# Side-chain changes in a minibinder against a Streptomyces acetyltransferase

A proline lodged in a β-strand, with two tyrosines close by in sequence, marks this site on a GNAT family N-acetyltransferase from Streptomyces. The site is built mostly from strands, with loops and helices supplying the remainder.

Target sequence: MRALMVGTQESRLVVVRGDSASRKSGAEPGFAVVLAYADGHPVGYAYGNRIEHGDRYWQRTAPEPAEEYTRRPAVALKEIGVRDEWRGTGTARRMHDAFLAARDESYVTLMVNPAAGDGKVHQLYQSWGYQDLGQSQPSPASPTLIVMIRSAR

Starting minibinder, 69 residues: MEPFFVQEDGKRKLLFRGPFIDFETGELRYRFLSAEVDDDNNIISPIKPIDDSEVPEDLLELFKDVKVL

The predicted pose of the binder on its target:
Amino acid sequence: MRALMVGTQESRLVVVRGDSASRKSGAEPGFAVVLAYADGHPVGYAYGNRIEHGDRYWQRTAPEPAEEYTRRPAVALKEIGVRDEWRGTGTARRMHDAFLAARDESYVTLMVNPAAGDGKVHQLYQSWGYQDLGQSQPSPASPTLIVMIRSAR
Amino acid sequence: MEPFFVQEDGKRKLLFRGPFIDFETGELRYRFLSAEVDDDNNIISPIKPIDDSEVPEDLLELFKDVKVL
């Protein structure tokens, strides 16, 4: 048993949002960051932003996504991660759920490298309810990523 | 003292890491970023990149150790 994590140690979450009225301040539309820490130390983060109909995110996704997913704004989870000792504690899932809380988009989407964690990261998102929507290659030197989607609720 | 927040010149600022578009190359680069926040944790200033020397060690260690999912 690890001395740092005695069964029920909880991370504390804080959510920070970009103000839509001041999005000219450099924040992406609908930007939010979830911060996780335990005993005053940072242990994880997640962030993302809203993507609109016609966004480059969708234009780079192949095959073209069904209109149901793109005709209204969606939220893109851009990064989510925890320190290694906090994996398997439920913290990343709590961060994901906090990122989606108090939002009104119908869908959340993300991109995953299918090789990450020997395929385990893709499987993790599947266990959270995501399904494959398509593929994207952000640049010619980048690996092909799987675009996944889930109901935001 | 919150690990993602610092006080500077009487202002509360969030430190985070995220994408920043390099104007000259158009490339997306991940940087440490700073923004002023209000008491309700809303961003109320431009987001600007900051040098690693301005980032608390604990936060630098987080971003080295985090497994991005």
């Amino acid at each position: 048993m690890r001395a740092l994590m005695v069964g029920t140690q909880e991370s504390r979450l804080v959510v920070v949002r970009g103000d839509s009225a001041s999005r000219k301040s450099g924040a992406e539309p609908g930007f939010a960051v979830v911060l996780a820490y335990a005993d005053g130390h940072p242990v994880g983060y997640a962030y993302g932003n809203r993507i609109e109909h016609g966004d480059r995110y969708w234009q780079r996704t192949a095959p073209e996504p069904a209109e149901e997913y793109t005709r209204r704004p969606a939220v893109a989870l851009k990064e989510i991660g925890v320190r290694d000792e906090w994996r398997g504690t439920g913290t990343a899932r709590r961060m994901h759920d906090a990122f989606l809380a108090a939002r009104d988009e119908s869908y959340v989407t993300l991109m995953v490298n299918p090789a990450a964690g020997d395929g385990k990261v893709h499987q993790l998102y599947q266990s959270w309810g995501y399904q494959d929507l398509g593929q994207s290659q952000p640049s010619p030197a980048s690996p092909t990523l799987i675009v996944m989607i889930r109901s935001a609720r | 003292m919150e690990p993602f927040f610092v006080q500077e010149d009487g202002k509360r600022k969030l430190l985070f890491r995220g994408p920043f578009i390099d104007f000259e190359t158009g490339e997306l680069r991940y940087r440490f970023l700073s923004a002023e926040v209000d008491d309700d944790n809303n961003i109320i200033s431009p987001i600007k990149p900051i040098d690693d020397s301005e980032v608390p060690e604990d936060l630098l260690e987080l971003f080295k150790d985090v497994k991005v999912l």

All structures and binding outcomes here are computer predictions, not measurements. Each candidate is made from the current lead, the best design up to that point, and is compared with it.

## 1. L62K

After L62K, the binder is predicted to hold the target more loosely than the starting design does. Leu62, on the binder's helix, rests against target Pro42, Val43, Tyr45 and Arg83. The lysine variant cannot be placed reliably, but a positive charge plausibly suits neither this largely nonpolar patch nor its arginine. Leucine stays.

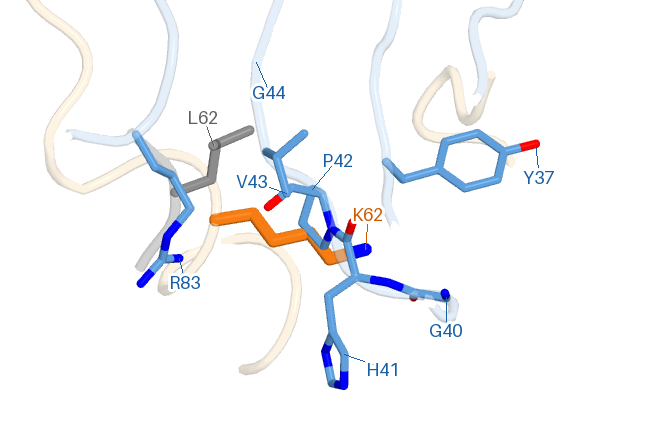
L62K laid onto the earlier design's pose near target Pro42, Val43 and Arg83, with the old side chain gray, the new one orange and target residues blue. These views use one predicted model apiece and draw its polar contacts as dashes; the discussion ignores those that don't recur across predictions.

## 2. P3Q

Taken on its own, P3Q appears to disfavor binding in the model, and it is dropped. Pro3, in the binder's N-terminal loop, lies against target Tyr37, Gly40 and Pro42. No dependable arrangement emerges with glutamine. The compact ring may supply both a nonpolar contact and a backbone stiffness that a flexible amide lacks.

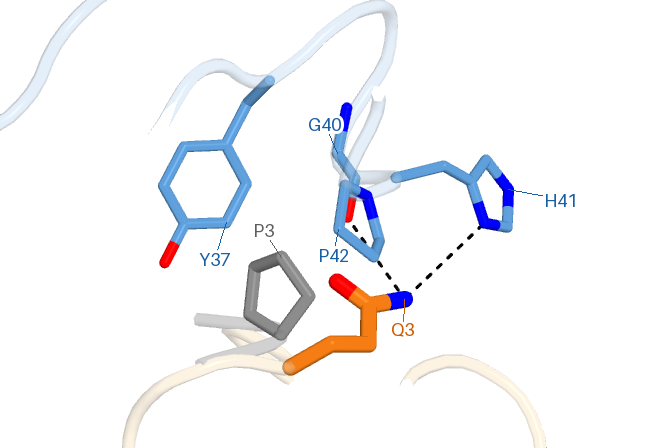
P3Q beside target Tyr37, Gly40, His41 and Pro42.

## 3. N41T and I43A

For N41T with I43A, the predicted outcome is a loss of affinity. Both original binder loop residues form backbone hydrogen bonds with target Arg17 and touch Val16, while Ile43 also covers target Arg17, Gly18 and Phe31. Alanine would remove much of that cover, but the new geometry is uncertain and the changes cannot be judged separately. Neither is kept.

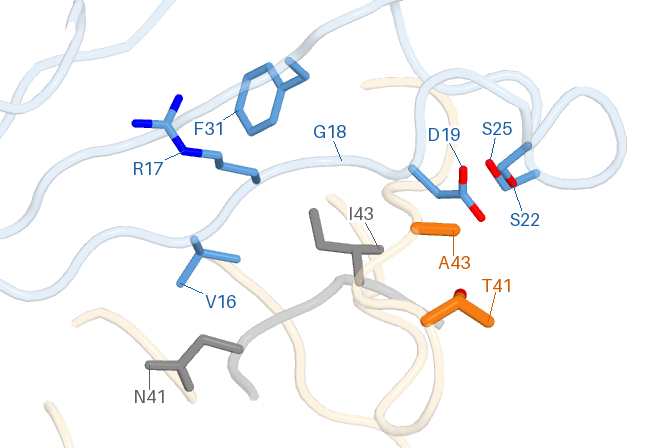
N41T and I43A near target Val16, Arg17, Gly18 and Phe31.

## 4. L69I

Per the model, binding after L69I moves neither up nor down. The binder's last residue keeps its backbone hydrogen bonds to target Ile80 and Tyr125 and still leans on Ile80, while trading packing against target Leu124 and Tyr125 for Val121. The preserved backbone bonds may explain why either isomer serves. Leucine remains.

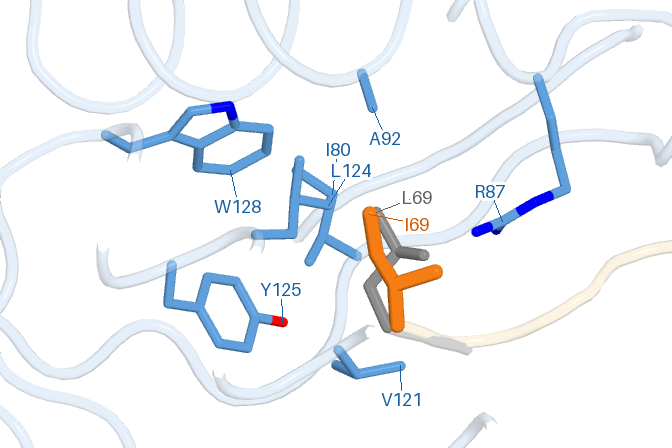
L69I among target Ile80, Val121, Leu124 and Tyr125.

## 5. R17K

With R17K, the binder is expected to hold on about as tightly as the current lead. Binder Arg17, on the second strand, only grazes target Tyr47, and lysine does the same. Keeping the charge at such a peripheral position seems to matter little, and the change is not adopted.

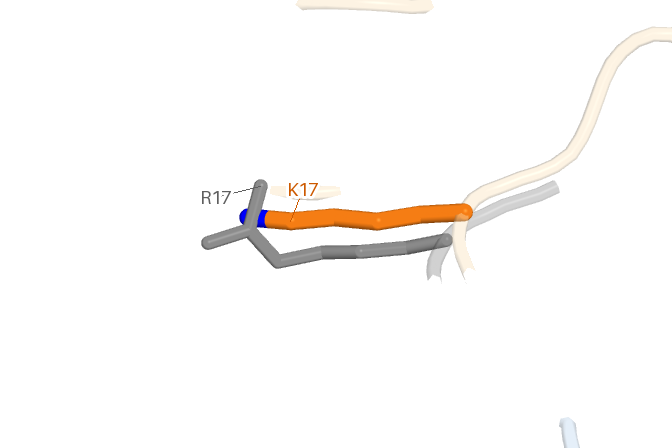
R17K, with no target residue near enough to be drawn.

## 6. L14F

By itself, L14F appears to favor computed binding. Leu14, on the binder's second strand, reaches only target Val16, whereas phenylalanine spans Val16, Val33 and Leu35. The broader ring probably covers this aliphatic surface more completely. Elsewhere, binder Tyr30 gains a hydrogen bond to target Glu79, and binder Lys67 loses contact with target Arg87. This candidate becomes the current lead.

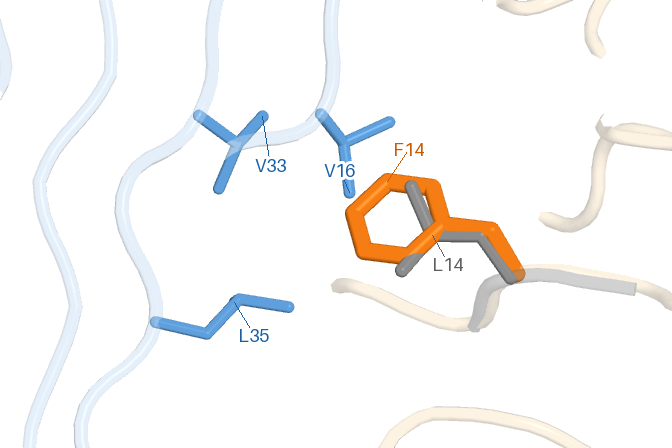
L14F with target Val16, Val33 and Leu35.

## 7. F20N and F63L

The prediction for F20N with F63L is a large loss of affinity. In the current lead, Phe20 on the second strand touches target Gly26, and Phe63 on the helix meets target Tyr45. Removing both rings may weaken separate parts of the interface at once, although the variant has no trustworthy placement and the share of each change is unknown. Both are discarded.

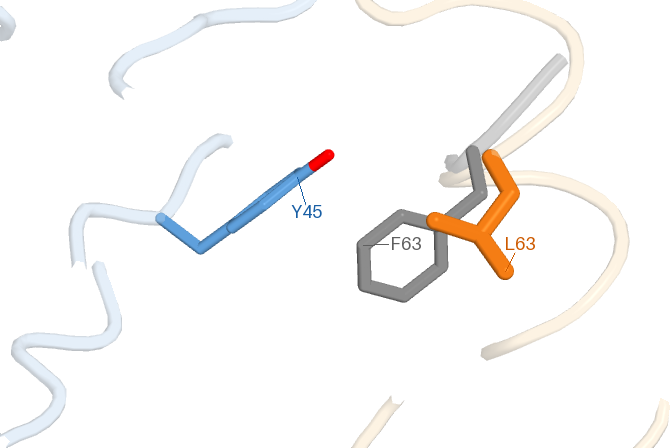
F63L beside target Tyr45.

## 8. V37L

Modelled binding moves downward after V37L. Val37, on the binder's third strand, makes only glancing contact with target Val16, and the leucine variant's position on the target is unresolved. The contacts do not explain the loss; one possibility is that β-branched valine better supports the binder's own strand. Valine is retained.

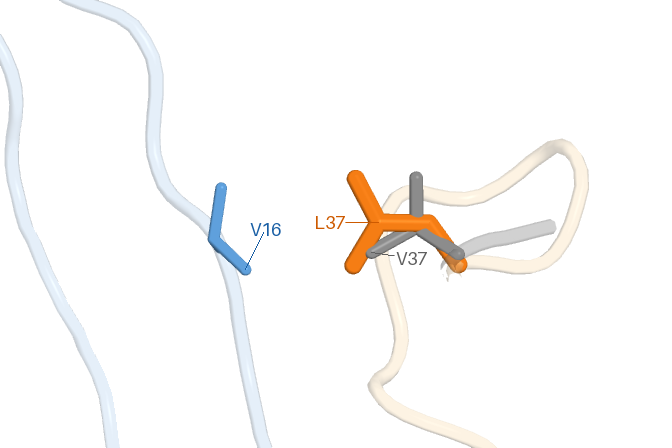
V37L beside target Val16.

## 9. L59F

After L59F, the predicted hold is looser than that of the current lead. Leu59, on the binder's helix, sits against target Pro42. With phenylalanine the model settles on no clear complex, so it is only an inference that the ring is too bulky for this space. The change is set aside.

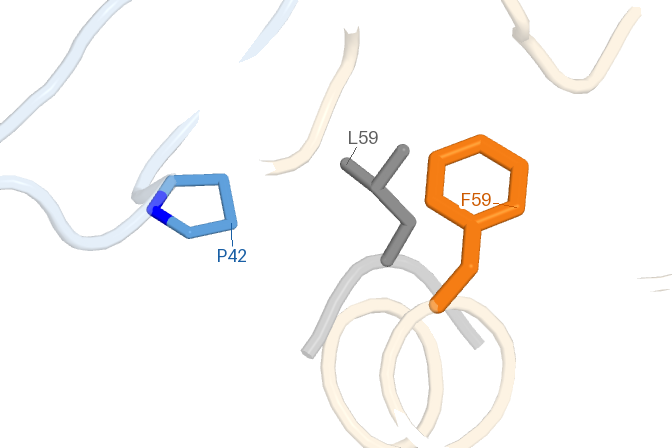
L59F next to target Pro42.

## 10. G18A

In isolation, G18A appears neutral for predicted binding. Gly18, on the binder's second strand, brushes target Tyr47, while alanine has no persistent target contact. Binder Pro19 also leaves target Tyr47, and binder Phe4 gains a backbone hydrogen bond to target Tyr37. These shifts may offset each other. Glycine stays.

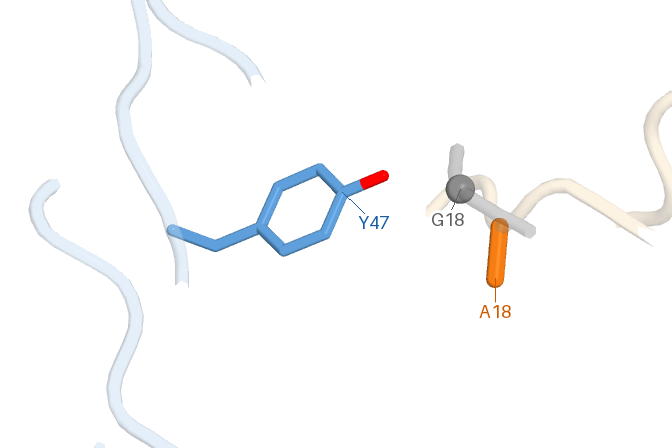
G18A near target Tyr47.

## 11. K67E

For K67E, the computed result is a loss of affinity. This residue in the binder's C-terminal loop keeps its backbone hydrogen bond with target Val82. Glutamate adds a salt bridge to target Arg87, and binder Glu2 gains one to target Arg12, but the new carboxylate also lies close to target Asp84. Repulsion there may outweigh the added pairings. Lysine is kept.

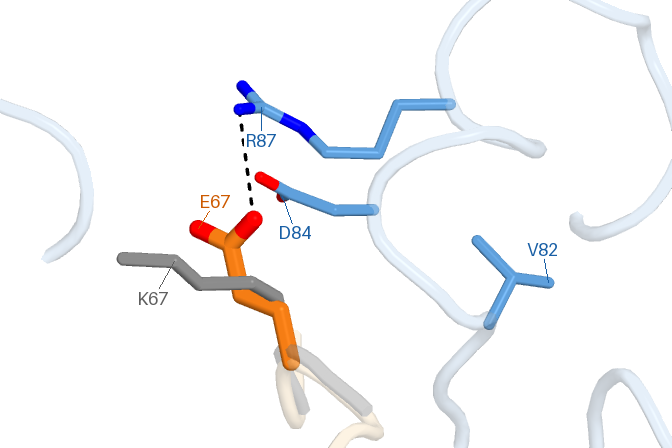
K67E with target Val82, Asp84 and Arg87.

## 12. F4K

According to the model, binding falls sharply after F4K. Phe4, in the binder's N-terminal loop, lies across target Leu35 and Pro42. The lysine variant yields no reliable structure of the complex, but a slender, charged side chain is probably a poor substitute for a ring on this nonpolar surface. The current lead stands.

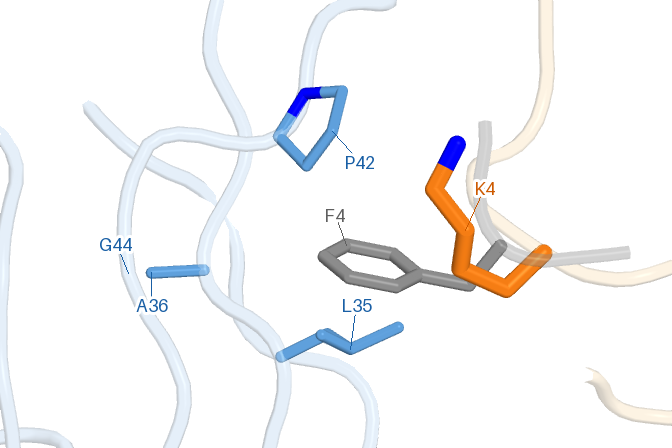
F4K near target Leu35, Ala36, Pro42 and Gly44.

## 13. F63A

With F63A, the binder is modelled as gripping more loosely than the current lead. Phe63 on the helix contacts target Tyr45, whereas alanine makes no lasting contact. Binder Leu62 picks up target Tyr45 and binder Pro3 picks up target Gly40, but binder Phe5 and Val66 lose target Leu35 and Val82, respectively, and the hydrogen bond from Tyr30 to target Glu79 disappears. The ring may help seat the wider interface, and it is retained.

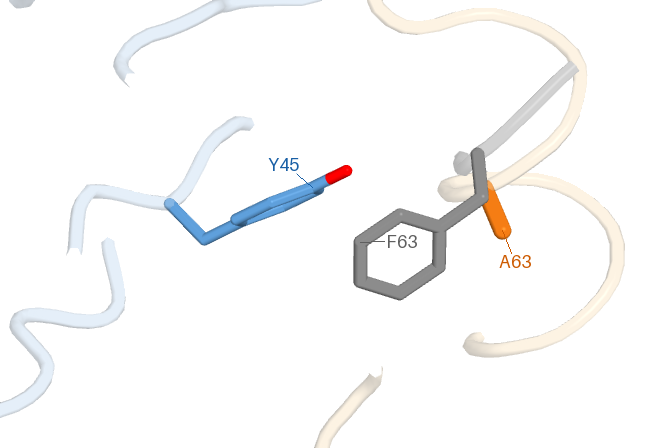
F63A beside target Tyr45.

## 14. L62Q

Taken alone, L62Q appears to work against predicted binding. Binder Leu62 contacts target Pro42, Val43 and Arg83 in the current lead; the contacts of glutamine cannot be assigned with confidence. Since neutral glutamine loses ground as lysine does, the common cause is more likely lost hydrophobic contact than charge alone. The change is dropped.

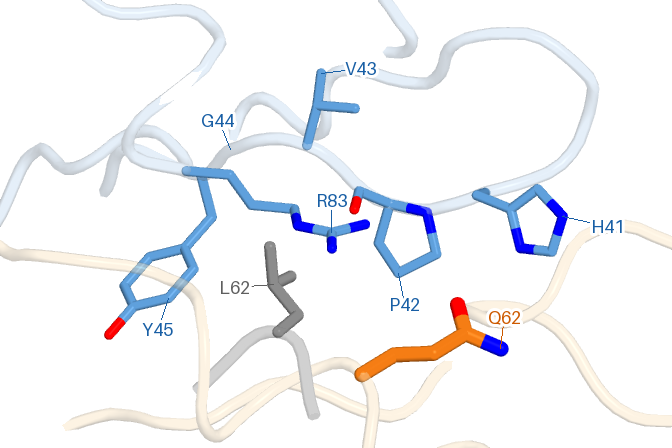
L62Q near target Pro42, Val43, Tyr45 and Arg83.

## 15. L62F

For L62F, the predicted outcome is a large gain of affinity. Phenylalanine preserves this helix position's contacts with target Pro42, Val43 and Arg83 and extends to Gly44 and Tyr45. Glycine has no side chain, so a flat ring can plausibly settle over it while keeping the nonpolar character that lysine and glutamine give up. Binder Phe16 also gains contact with target Tyr45 and Tyr47, though binder Asp58 loses target Pro42. L62F joins L14F in the current lead.

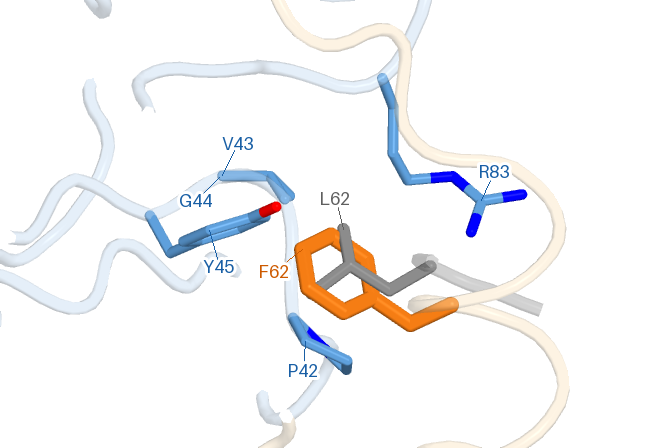
L62F with target Pro42, Val43, Gly44, Tyr45 and Arg83.

## 16. F16Y

Relative to the current lead, computed binding moves downward after F16Y. Phe16, on the binder's second strand, nestles among target Phe31, Val33, Tyr45 and Tyr47, of which tyrosine keeps only Phe31. The added hydroxyl may find neither room nor a hydrogen-bonding partner in this cluster. Binder Met1 also loses target Gly40. Phenylalanine stays.

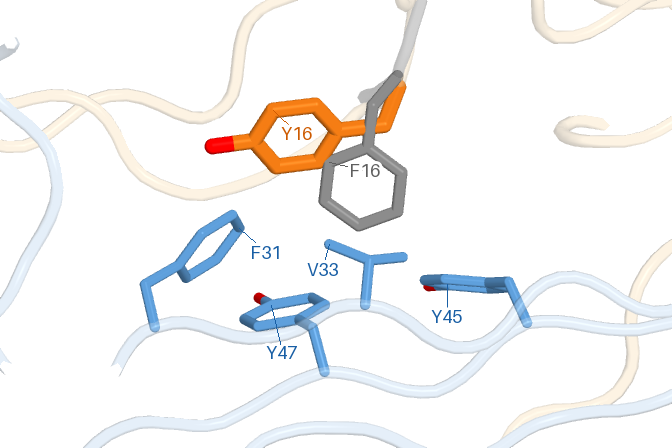
F16Y among target Phe31, Val33, Tyr45 and Tyr47.

## 17. D58E

After D58E, the binder is predicted to hold the target about as tightly as the current lead does. Either acid at this helix position hydrogen-bonds to target His41. The longer glutamate also reaches target Pro42, while binder Met1 parts from target Gly40. The shared carboxylate seems to matter more than its reach, and aspartate remains.

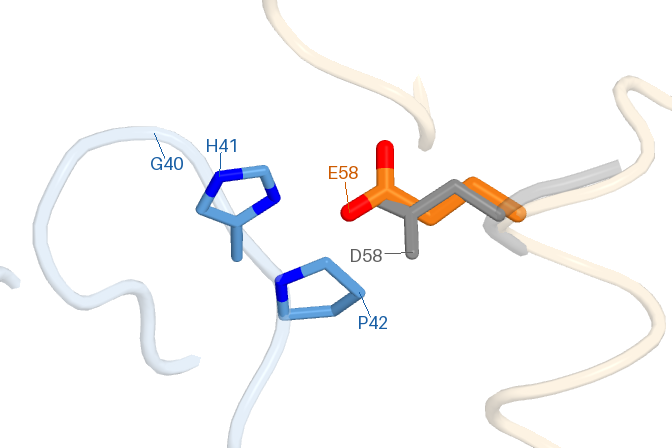
D58E beside target Gly40, His41 and Pro42.

## 18. F4L

On its own, F4L appears to disfavor modelled binding. Leucine in the binder's N-terminal loop still touches target Leu35 but gives up Pro42, and binder Met1 loses target Gly40. Together with F4K, this suggests that the position needs breadth as well as hydrophobicity to bridge the patch. The change is not kept.

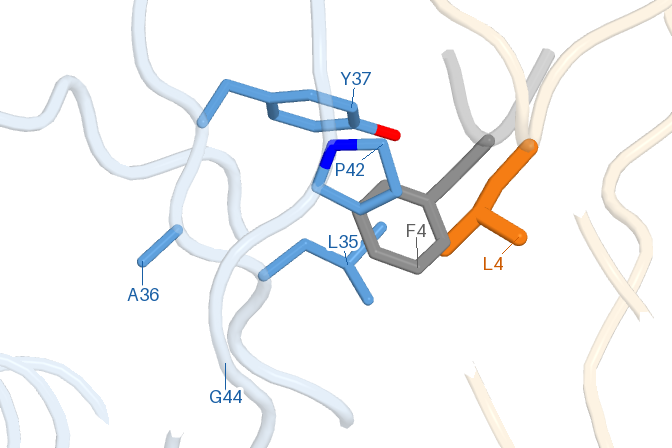
F4L near target Leu35, Tyr37 and Pro42.

## 19. L28K and I47F

The prediction for L28K with I47F is a gain of affinity. Position 28, on the binder's third strand, has no stable target contact as either residue. Binder loop position 47 keeps its backbone hydrogen bond with target Ser25, while its side chain shifts from target Ala27 to Phe31. Binder Tyr30 gains packing against target Glu79, and binder Pro19 loses target Tyr47. The new aromatic pairing is a plausible contributor, but neither change is tested alone. Both are carried forward.

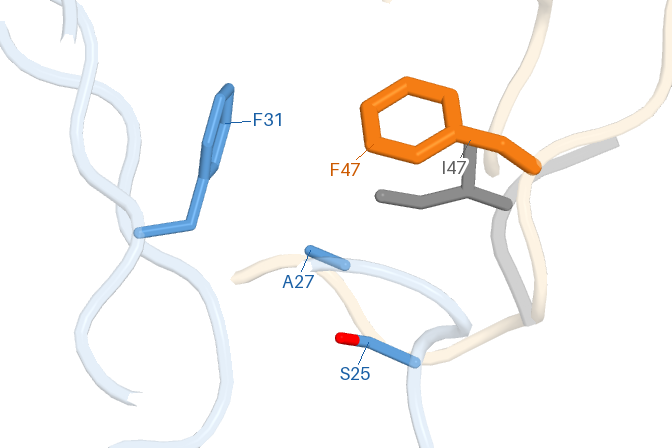
I47F with target Ser25, Ala27 and Phe31.

## The final design

The best design carries L14F, L28K, I47F and L62F. It is predicted to bind far better than the starting design, and its interface is modelled with confidence.

Final sequence: MEPFFVQEDGKRKFLFRGPFIDFETGEKRYRFLSAEVDDDNNIISPFKPIDDSEVPEDLLEFFKDVKVL

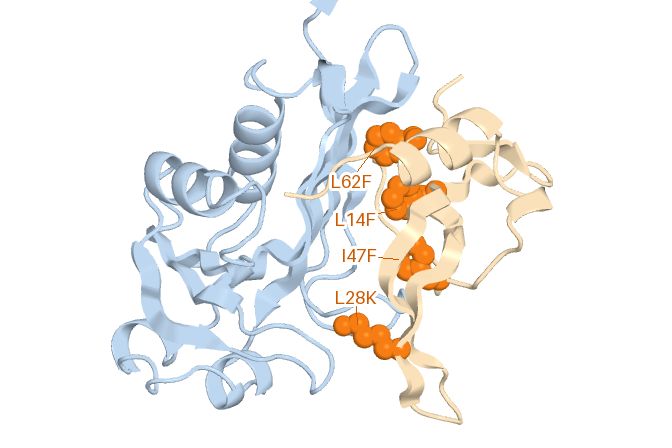
The whole final complex, with the target pale blue, the binder pale orange and the side chains that differ from the start as orange spheres.

## What this target wants from a binder

The predictions favor broad, nonpolar rings on the target's strands. Phenylalanine is preferred at binder position 62, over target Pro42 through Tyr45, and at position 14, over target Val16, Val33 and Leu35. It is also worth preserving at binder position 4, against target Leu35 and Pro42; at 16, among target Val33, Tyr45 and Tyr47; and at 63, against target Tyr45. Binder Phe47, beside target Phe31, has support only in combination with Lys28.

Around this core, the favored design keeps Pro3, Ile43 and backbone hydrogen bonds from binder positions 41, 43, 47, 67 and 69. Either acid serves at binder position 58, opposite target His41, and either leucine or isoleucine at 69.

The predictions argue against polar or charged replacements at binder positions 4 and 62, a hydroxyl on the ring at 16, smaller side chains at 4 and 63, and glutamate at 67 beside target Asp84. Added bulk is disfavored at binder positions 37 and 59, so a larger side chain seems to help where there is uncovered nonpolar target surface within its reach.